# An antibody Fv against a Cro/C1-type HTH DNA-binding domain protein

The target, a Cro/C1-type helix-turn-helix (HTH) domain: MYHVDVNKLNGKIAERNTTKEALADAIGINRSTFYRRLKTSTLTIRDIHGICKELSLTANEAVEIFLAA

The starting Fv: VH: EVQLQQSGAELVKPGASVKISCKASGYTFTSHDMNWVKQSRGKSLEWIGYIYPKRDSTNYNQRFKGKATLTVDKSSSTAYIQLNSLTSEDSAVYYCARQKDDEVDALDYWGQGTSVTVSS VL: DIVMTQTTSSLSASLGDRVTISCRASQDIGDDLNWYQQKPDGTVKLLLYYATNLQSGVPSRFSGSGSGTDYSLTISNLEPEDIATYYCQQSDLNPWTFGGGTKLEIK

The two are predicted to dock like this:
């Protein structure tokens, strides 16, 4: 089953000099909603698209983060 | 025992500002987002936004940006909402409500509500 | 904004009845749905979160069901203290939005 590689995601957030809270706001959800979806691997496709746009992820980076085995 | 005690009812003139307090007790104030909710007569509940006291960070419903300002005083475990440029549309009951935790987006404890009446 | 619709604004039932309150979202909210009880004096309590999870201290006669866009709150064995208005609320997308409320009366 696929899961989110939270360590790689955290690395990209730090690299872009931002925070999970700022990212949650940018994609239109509350901080707690974002944390819960990360923990339970229930990020929506809408969430993932927003994250990829906000962090300027390449396709390869998105696969490594959101489709981790 | 978690308690949220709000300041008393306000009667204010159009164009004025009001500041409502919400004093928290029975939990670690900085560990929970504090939300504010408006209830107008003839309307449902409207979410205004939240403040995270640990970082003073806020998130607002776009409808209330410029109308509402959320702040906290960590030393007194008190959250505040300031409402500016009041009109009759701002007449409502305002609730503070604690978020259950960092991963649950539900409001598990509510204050008693503060009635704001804007009169000419 | 996600619109939450409670089509029944007022509901009358007898003590001991089983009552179901419906809530519909304008789009799939992925079970990000909460239920609140507002007593006549204005007191608000959380009943259920994430559609089906019972909040601590809430009687087990309250239960939630549904998925996607259609959700329900069920009160089995209605008691006098259940006189209140019940609101659903979605937390899937900002701004968080509430249903219009269903006022429960005991006849």
């Amino acid at each position: 089953m696929y899961h989110v590689d939270v360590n790689k995601l955290n690395g990209k957030i730090a690299e872009r000099n931002t925070t999970k809270e700022a990212l949650a706001d940018a994609i239109g959800i509350n901080r707690s909603t974002f944390y819960r979806r990360l923990k339970t691997s229930t990020l929506t496709i809408r969430d993932i698209h927003g994250i990829c746009k906000e962090l300027s992820l390449t396709a390869n980076e998105a696969v490594e983060i959101f489709l981790a085995a | 025992e978690v308690q949220l005690q709000q300041s008393g009812a306000e009667l204010v003139k159009p164009g004025a500002s009001v500041k409502i307090s919400c004093k928290a007790s029975g939990y670690t104030f900085t560990s929970h987002d504090m939300n504010w909710v408006k209830q107008s007569r003839g309307k449902s509940l409207e979410w205004i936004g939240y403040i995270y006291p640990k970082r003073d960070s806020t998130n607002y419903n776009q409808r209330f940006k410029g109308k509402a300002t959320l702040t906290v005083d960590k030393s007194s475990s008190t959250a505040y909402i300031q409402l500016n440029s009041l009109t009759s549309e701002d007449s409502a009951v305002y609730y503070c409500a604690r978020q259950k935790d960092d991963e649950v987006d539900a409001l598990d404890y509510w204050g008693q509500g503060t009635s704001v009446t804007v009169s000419s | 904004d996600i619109v939450m619709t409670q089509t029944t604004s007022s509901l009358s039932a007898s003590l001991g009845d089983r009552v179901t309150i419906s809530c519909r979202a304008s789009q799939d909210i992925g079970d990000d749905l909460n239920w609140y009880q507002q007593k006549p004096d204005g007191t608000v309590k959380l009943l259920l979160y994430y559609a089906t999870n019972l909040q601590s201290g809430v009687p087990s006669r309250f239960s939630g069901s549904g998925s996607g866009t259609d959700y329900s709150l069920t009160i089995s064995n209605l008691e006098p203290e259940d006189i209140a208005t019940y609101y659903c609320q979605q937390s899937d997308l900002n701004p968080w939005t509430f249903g219009g409320g269903t006022k429960l009366e005991i006849k």

The site ran from E21 to R46. A loop, G28 to N30, led into a helix presenting S32, T33 and the basic residues R31, R36, R37 and K39. Target residues appear without a prefix, while H: and L: mark the antibody's heavy and light chains, each numbered sequentially.

All structures and changes in binding described here were predicted by computation, not measured. Each mutant was compared with the reference, the best design up to that point.

## G to A at position L:30

Alanine at L:30 left predicted binding about the same and was not kept. The glycine had made no stable contact, and the added methyl only grazed R37 and T44. Hydrogen bonds from the L:D92 backbone to R37 and from L:N94 to N30 disappeared.

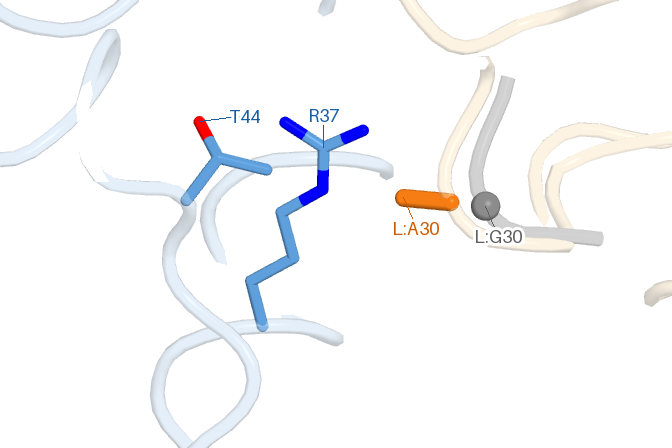
G to A at position L:30, with the old residue gray, the new one orange, and target residues R37 and T44 blue. The close-ups each come from a single predicted structure, whose polar contacts are dashed; only those that persist from model to model count as bonds in the text.

## D to N at position L:92

The asparagine mutant was predicted to bind better and became the reference. Aspartate had formed salt bridges and backbone hydrogen bonds with R37 and R46, whereas the neutral amide kept only the backbone bond to R37. These losses did not explain the gain.

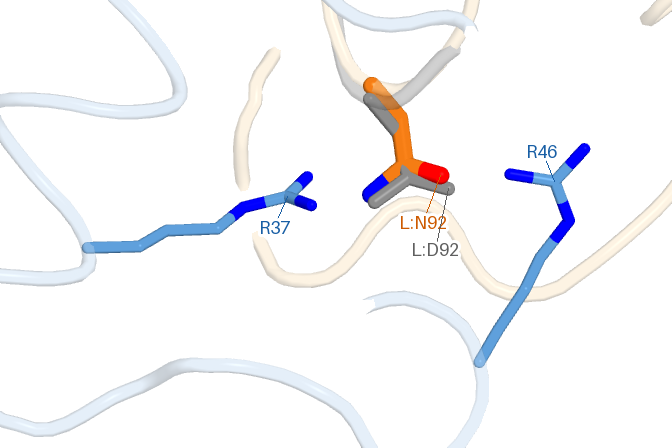
D to N at position L:92, beside R37 and R46.

## D to P at position H:105

With proline at H:105 the modelled interface improved, and the change was kept. Aspartate's hydrogen bond to T33 and salt bridge with R36 gave way to packing against N30, to which H:Q99 gained a hydrogen bond. H:Y50 lost its packing on N30, as did H:E103 on Y35 and R36. The proline ring may have compensated by stiffening CDR-H3 and fitting against N30.

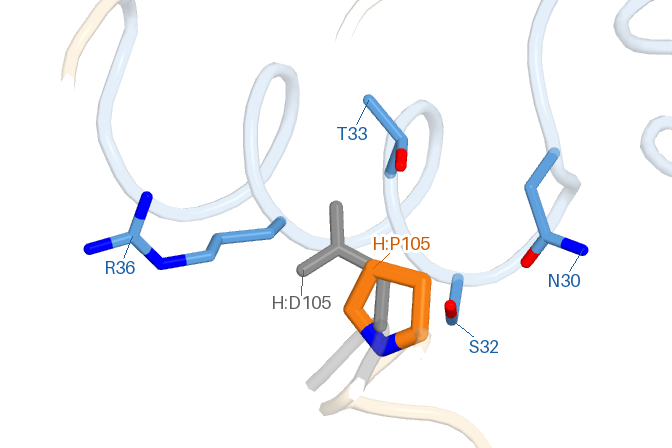
D to P at position H:105, with N30, S32, T33 and R36.

## D to G at position H:33, Y to F at H:50, P to G at H:105

This triple mutant greatly underperformed in silico and was dropped. In the reference, H:D33 had paired with R31, H:Y50 had brushed N30 and R31, and H:P105 had rested against N30. The mutant could not be placed reliably on the target. Lost charge and more flexible loops were plausible causes, but could not be separated.

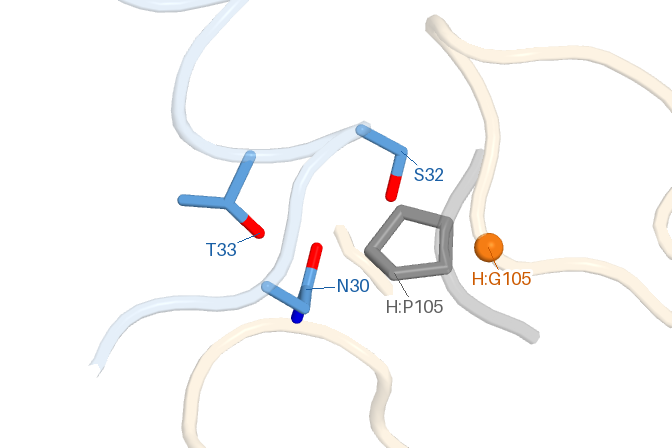
P to G at position H:105, with N30, S32 and T33.

## N to Y at position L:94

The tyrosine mutant was predicted to bind worse, so asparagine stayed. Tyrosine preserved the main-chain hydrogen bond with G28 and the packing on G28 and I29, adding packing and a hydrogen bond to N30. However, H:D102 lost contact with Y35 and H:E103 its salt bridge with K39, which perhaps outweighed the local gains.

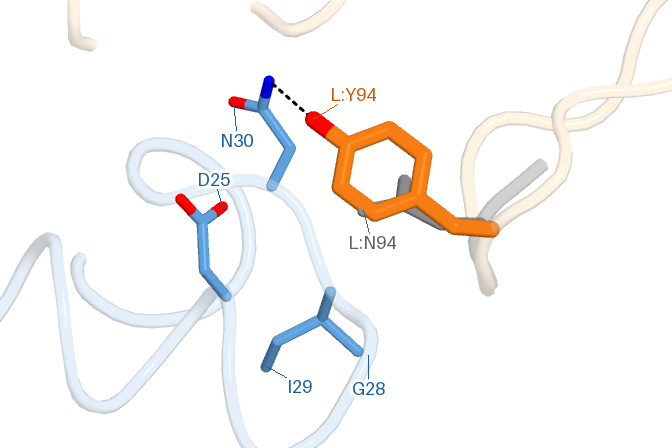
N to Y at position L:94, near D25, G28, I29 and N30.

## Y to R at position H:52, D to T at L:32, S to G at L:91

The modelled interface deteriorated sharply with these changes, and none was kept. Previously H:Y52 had lain against R31, L:D32 had paired with R37, and the L:S91 backbone had hydrogen-bonded to T33. No dependable binding geometry emerged. Adding a positive charge and removing a negative one probably suited this basic surface poorly.

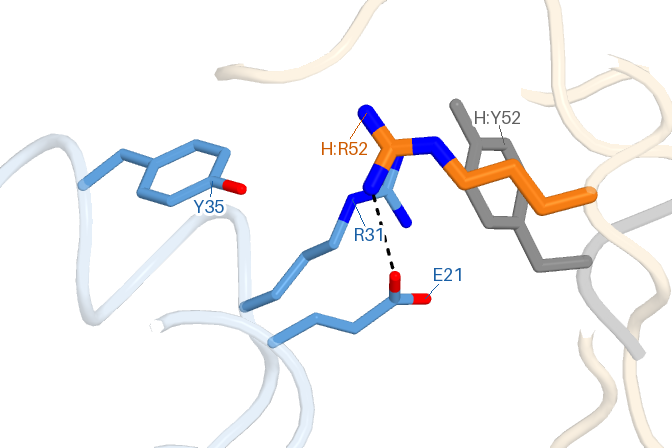
Y to R at position H:52, with E21, R31 and Y35.

## D to I at position H:33

With isoleucine at H:33 as its only change, this mutant was predicted to bind far worse and was discarded. The salt bridge with R31 vanished and isoleucine found no lasting contact, although H:E103 gained packing on K39. This suggested that R31 needed a carboxylate partner, which a hydrocarbon side chain could not replace.

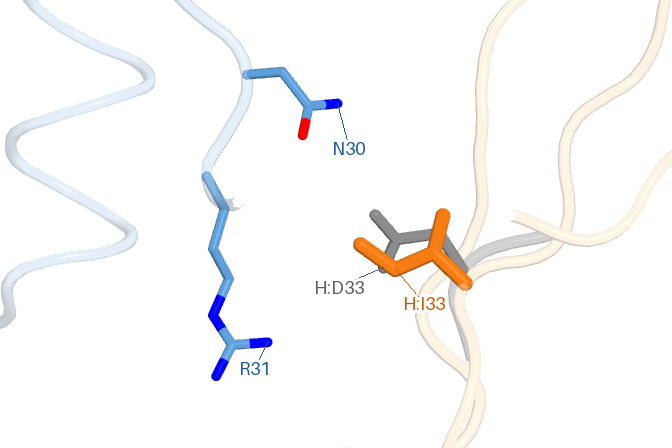
D to I at position H:33, beside N30 and R31.

## V to N at position H:104

Asparagine at H:104 outperformed valine in silico and was carried forward. Either residue made only glancing contact with S32. The differences lay elsewhere: H:D33 and H:Y50 gained hydrogen bonds to N30, and H:Y50 packed against it again. The polar side chain may therefore have helped indirectly, by altering how the loops settled.

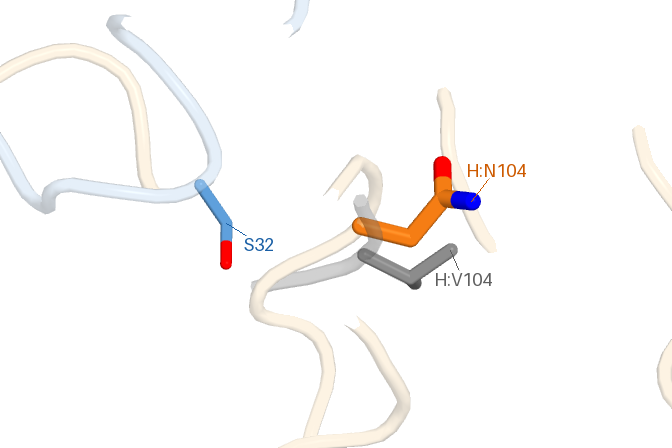
V to N at position H:104, next to S32.

## Y to F at position H:52

Phenylalanine at H:52 performed on a par with tyrosine in silico, and the reference stood. Both rings packed against E21 and R31, suggesting that the hydroxyl contributed little.

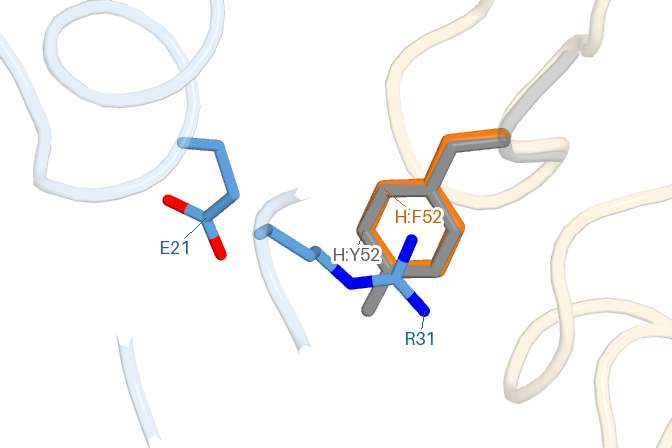
Y to F at position H:52, with E21 and R31.

## W to T at position L:96

The modelled interface deteriorated with threonine at L:96, so tryptophan remained. The large indole had lain against N30, whereas threonine made no persistent contact. H:D33 and H:Y50 also lost their hold on N30. New contacts, from H:D102 to S32, H:E103 to R36 and L:N94 to I29, apparently did not make up for this.

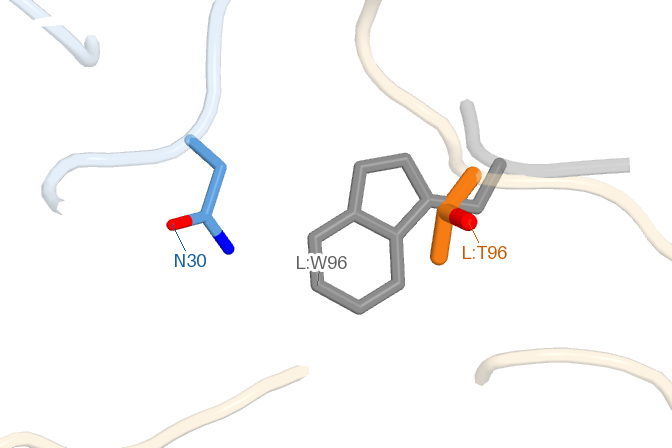
W to T at position L:96, beside N30.

## R to K at position H:55

Lysine at H:55 made no appreciable difference to predicted binding and was not adopted. Like arginine, it formed a salt bridge with E21, so either positive group seemed sufficient.

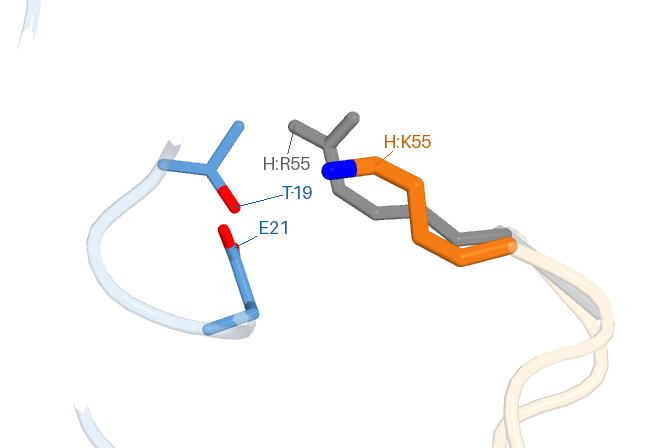
R to K at position H:55, with T19 and E21.

## D to M at position H:102, D to Y at L:32, N to M at L:94

This combination was predicted to bind much worse and was set aside. H:D102 had paired with R31 and packed on Y35, L:D32 had bridged to R36 and R37, and L:N94 had lain along G28 and I29. The mutant's position on the target was uncertain. Removing acidic partners of the arginines was a likely cause, though no single change could be blamed.

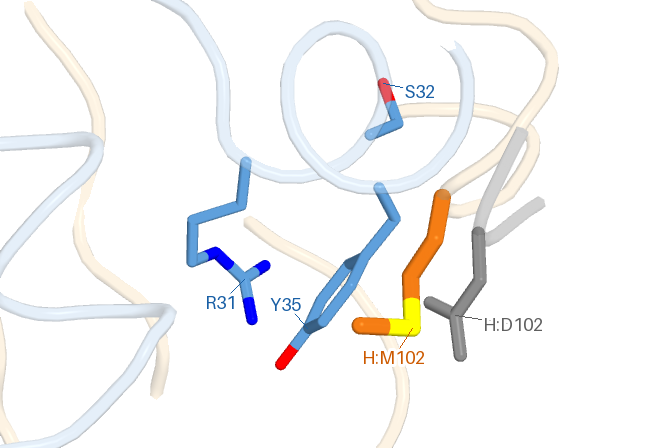
D to M at position H:102, with R31, S32 and Y35.

## D to E at position H:33, D to H at H:101, S to M at L:91

The mutant carrying these changes underperformed by a wide margin in silico, leaving the reference in place. H:D33 had engaged N30 and R31, while the backbones of H:D101 and L:S91 had hydrogen-bonded to S32 and T33, respectively. No trustworthy model of the new contacts was obtained. Every replacement was larger, so crowding was one possibility.

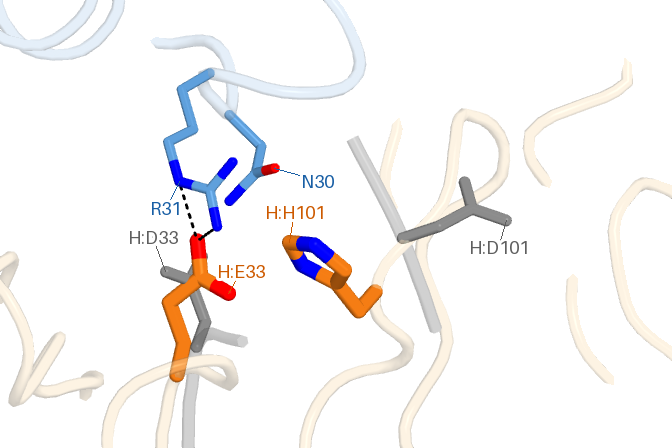
D to E at position H:33 and D to H at H:101, with N30 and R31.

## K to R at position H:54, G to A at L:30, N to D at L:92

Together these changes improved the modelled interface, and all were kept. Neither residue at H:54 held a steady contact, and L:A30 again just reached R37 and T44. The restored L:D92 formed salt bridges with R37 and R46, and its backbone hydrogen bond moved from R37 to R46.

Elsewhere, H:E103 gained packing on R36 and L:L93 on G28, while contacts from H:D102 to Y35, L:S91 to T33 and L:N94 to I29 were lost. The salt bridges could not simply take the credit: when tested alone in an earlier background, asparagine had outperformed aspartate at L:92 in silico.

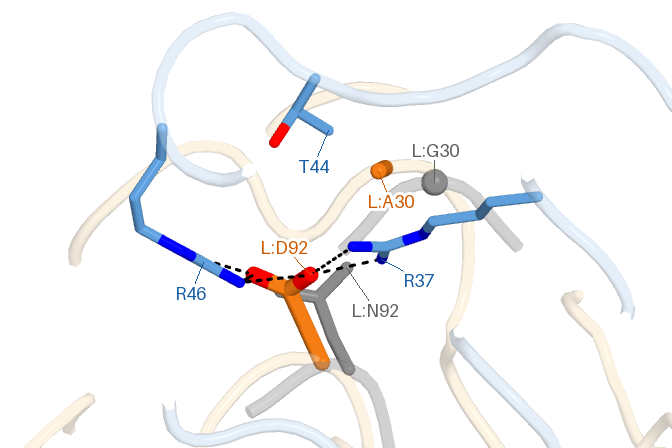
N to D at position L:92 and G to A at L:30, with R37, T44 and R46.

## R to K at position H:55, on the updated reference

Predicted binding was again essentially unchanged with lysine, and arginine stayed. Lysine kept the salt bridge with E21 but lacked arginine's packing against it, which pointed to charge as the main contribution.

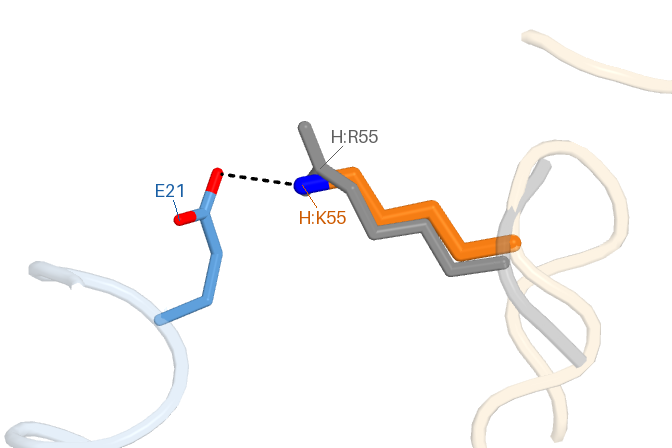
R to K at position H:55, beside E21.

## D to R at position L:32

The arginine mutant was predicted to bind far worse and was rejected. Aspartate had formed salt bridges with R36 and R37, and after the charge reversal no convincing complex was found. Repulsion from those arginines, perhaps with added bulk, was the likely reason.

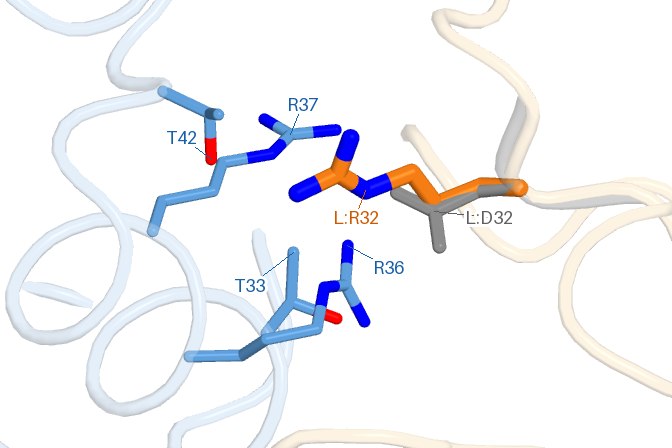
D to R at position L:32, laid onto the reference pose, with T33, R36, R37 and T42.

## The final design and what the target wanted

The best design overall: VH: EVQLQQSGAELVKPGASVKISCKASGYTFTSHDMNWVKQSRGKSLEWIGYIYPRRDSTNYNQRFKGKATLTVDKSSSTAYIQLNSLTSEDSAVYYCARQKDDENPALDYWGQGTSVTVSS VL: DIVMTQTTSSLSASLGDRVTISCRASQDIADDLNWYQQKPDGTVKLLLYYATNLQSGVPSRFSGSGSGTDYSLTISNLEPEDIATYYCQQSDLNPWTFGGGTKLEIK

It was predicted to bind far better than the start, with a confidently modelled interface. It carried K to R at position H:54, V to N at H:104, D to P at H:105 and G to A at L:30, while L:92 had returned to aspartate.

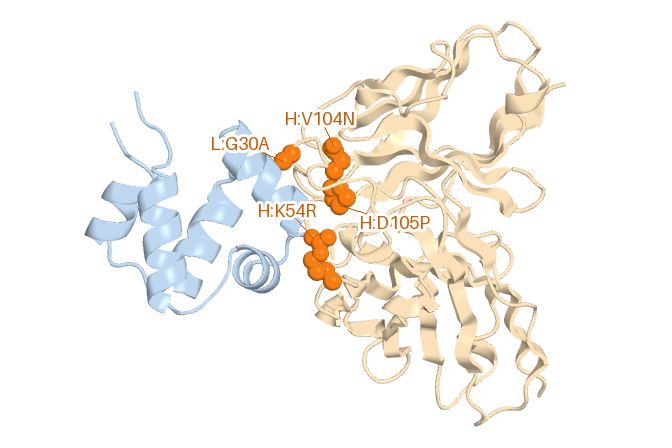
The final complex, with the target pale blue, the binder pale orange, and side chains differing from the start as orange spheres.

The predictions favored acidic side chains facing the basic helix, most clearly H:D33 against R31 and L:D32 against R36 and R37. More acid was not always better: proline was preferred at H:105, and the evidence at L:92 was mixed.

Around N30, they favored ring packing from H:P105, H:Y50 and L:W96, with hydrogen bonds from H:D33, H:Y50 and H:Q99, and asparagine over valine at H:104. Either tested aromatic ring served at H:52, and either arginine or lysine at H:55. They disfavored isoleucine at H:33, a positive charge at L:32, a bulky tyrosine at L:94 and a small side chain at L:96.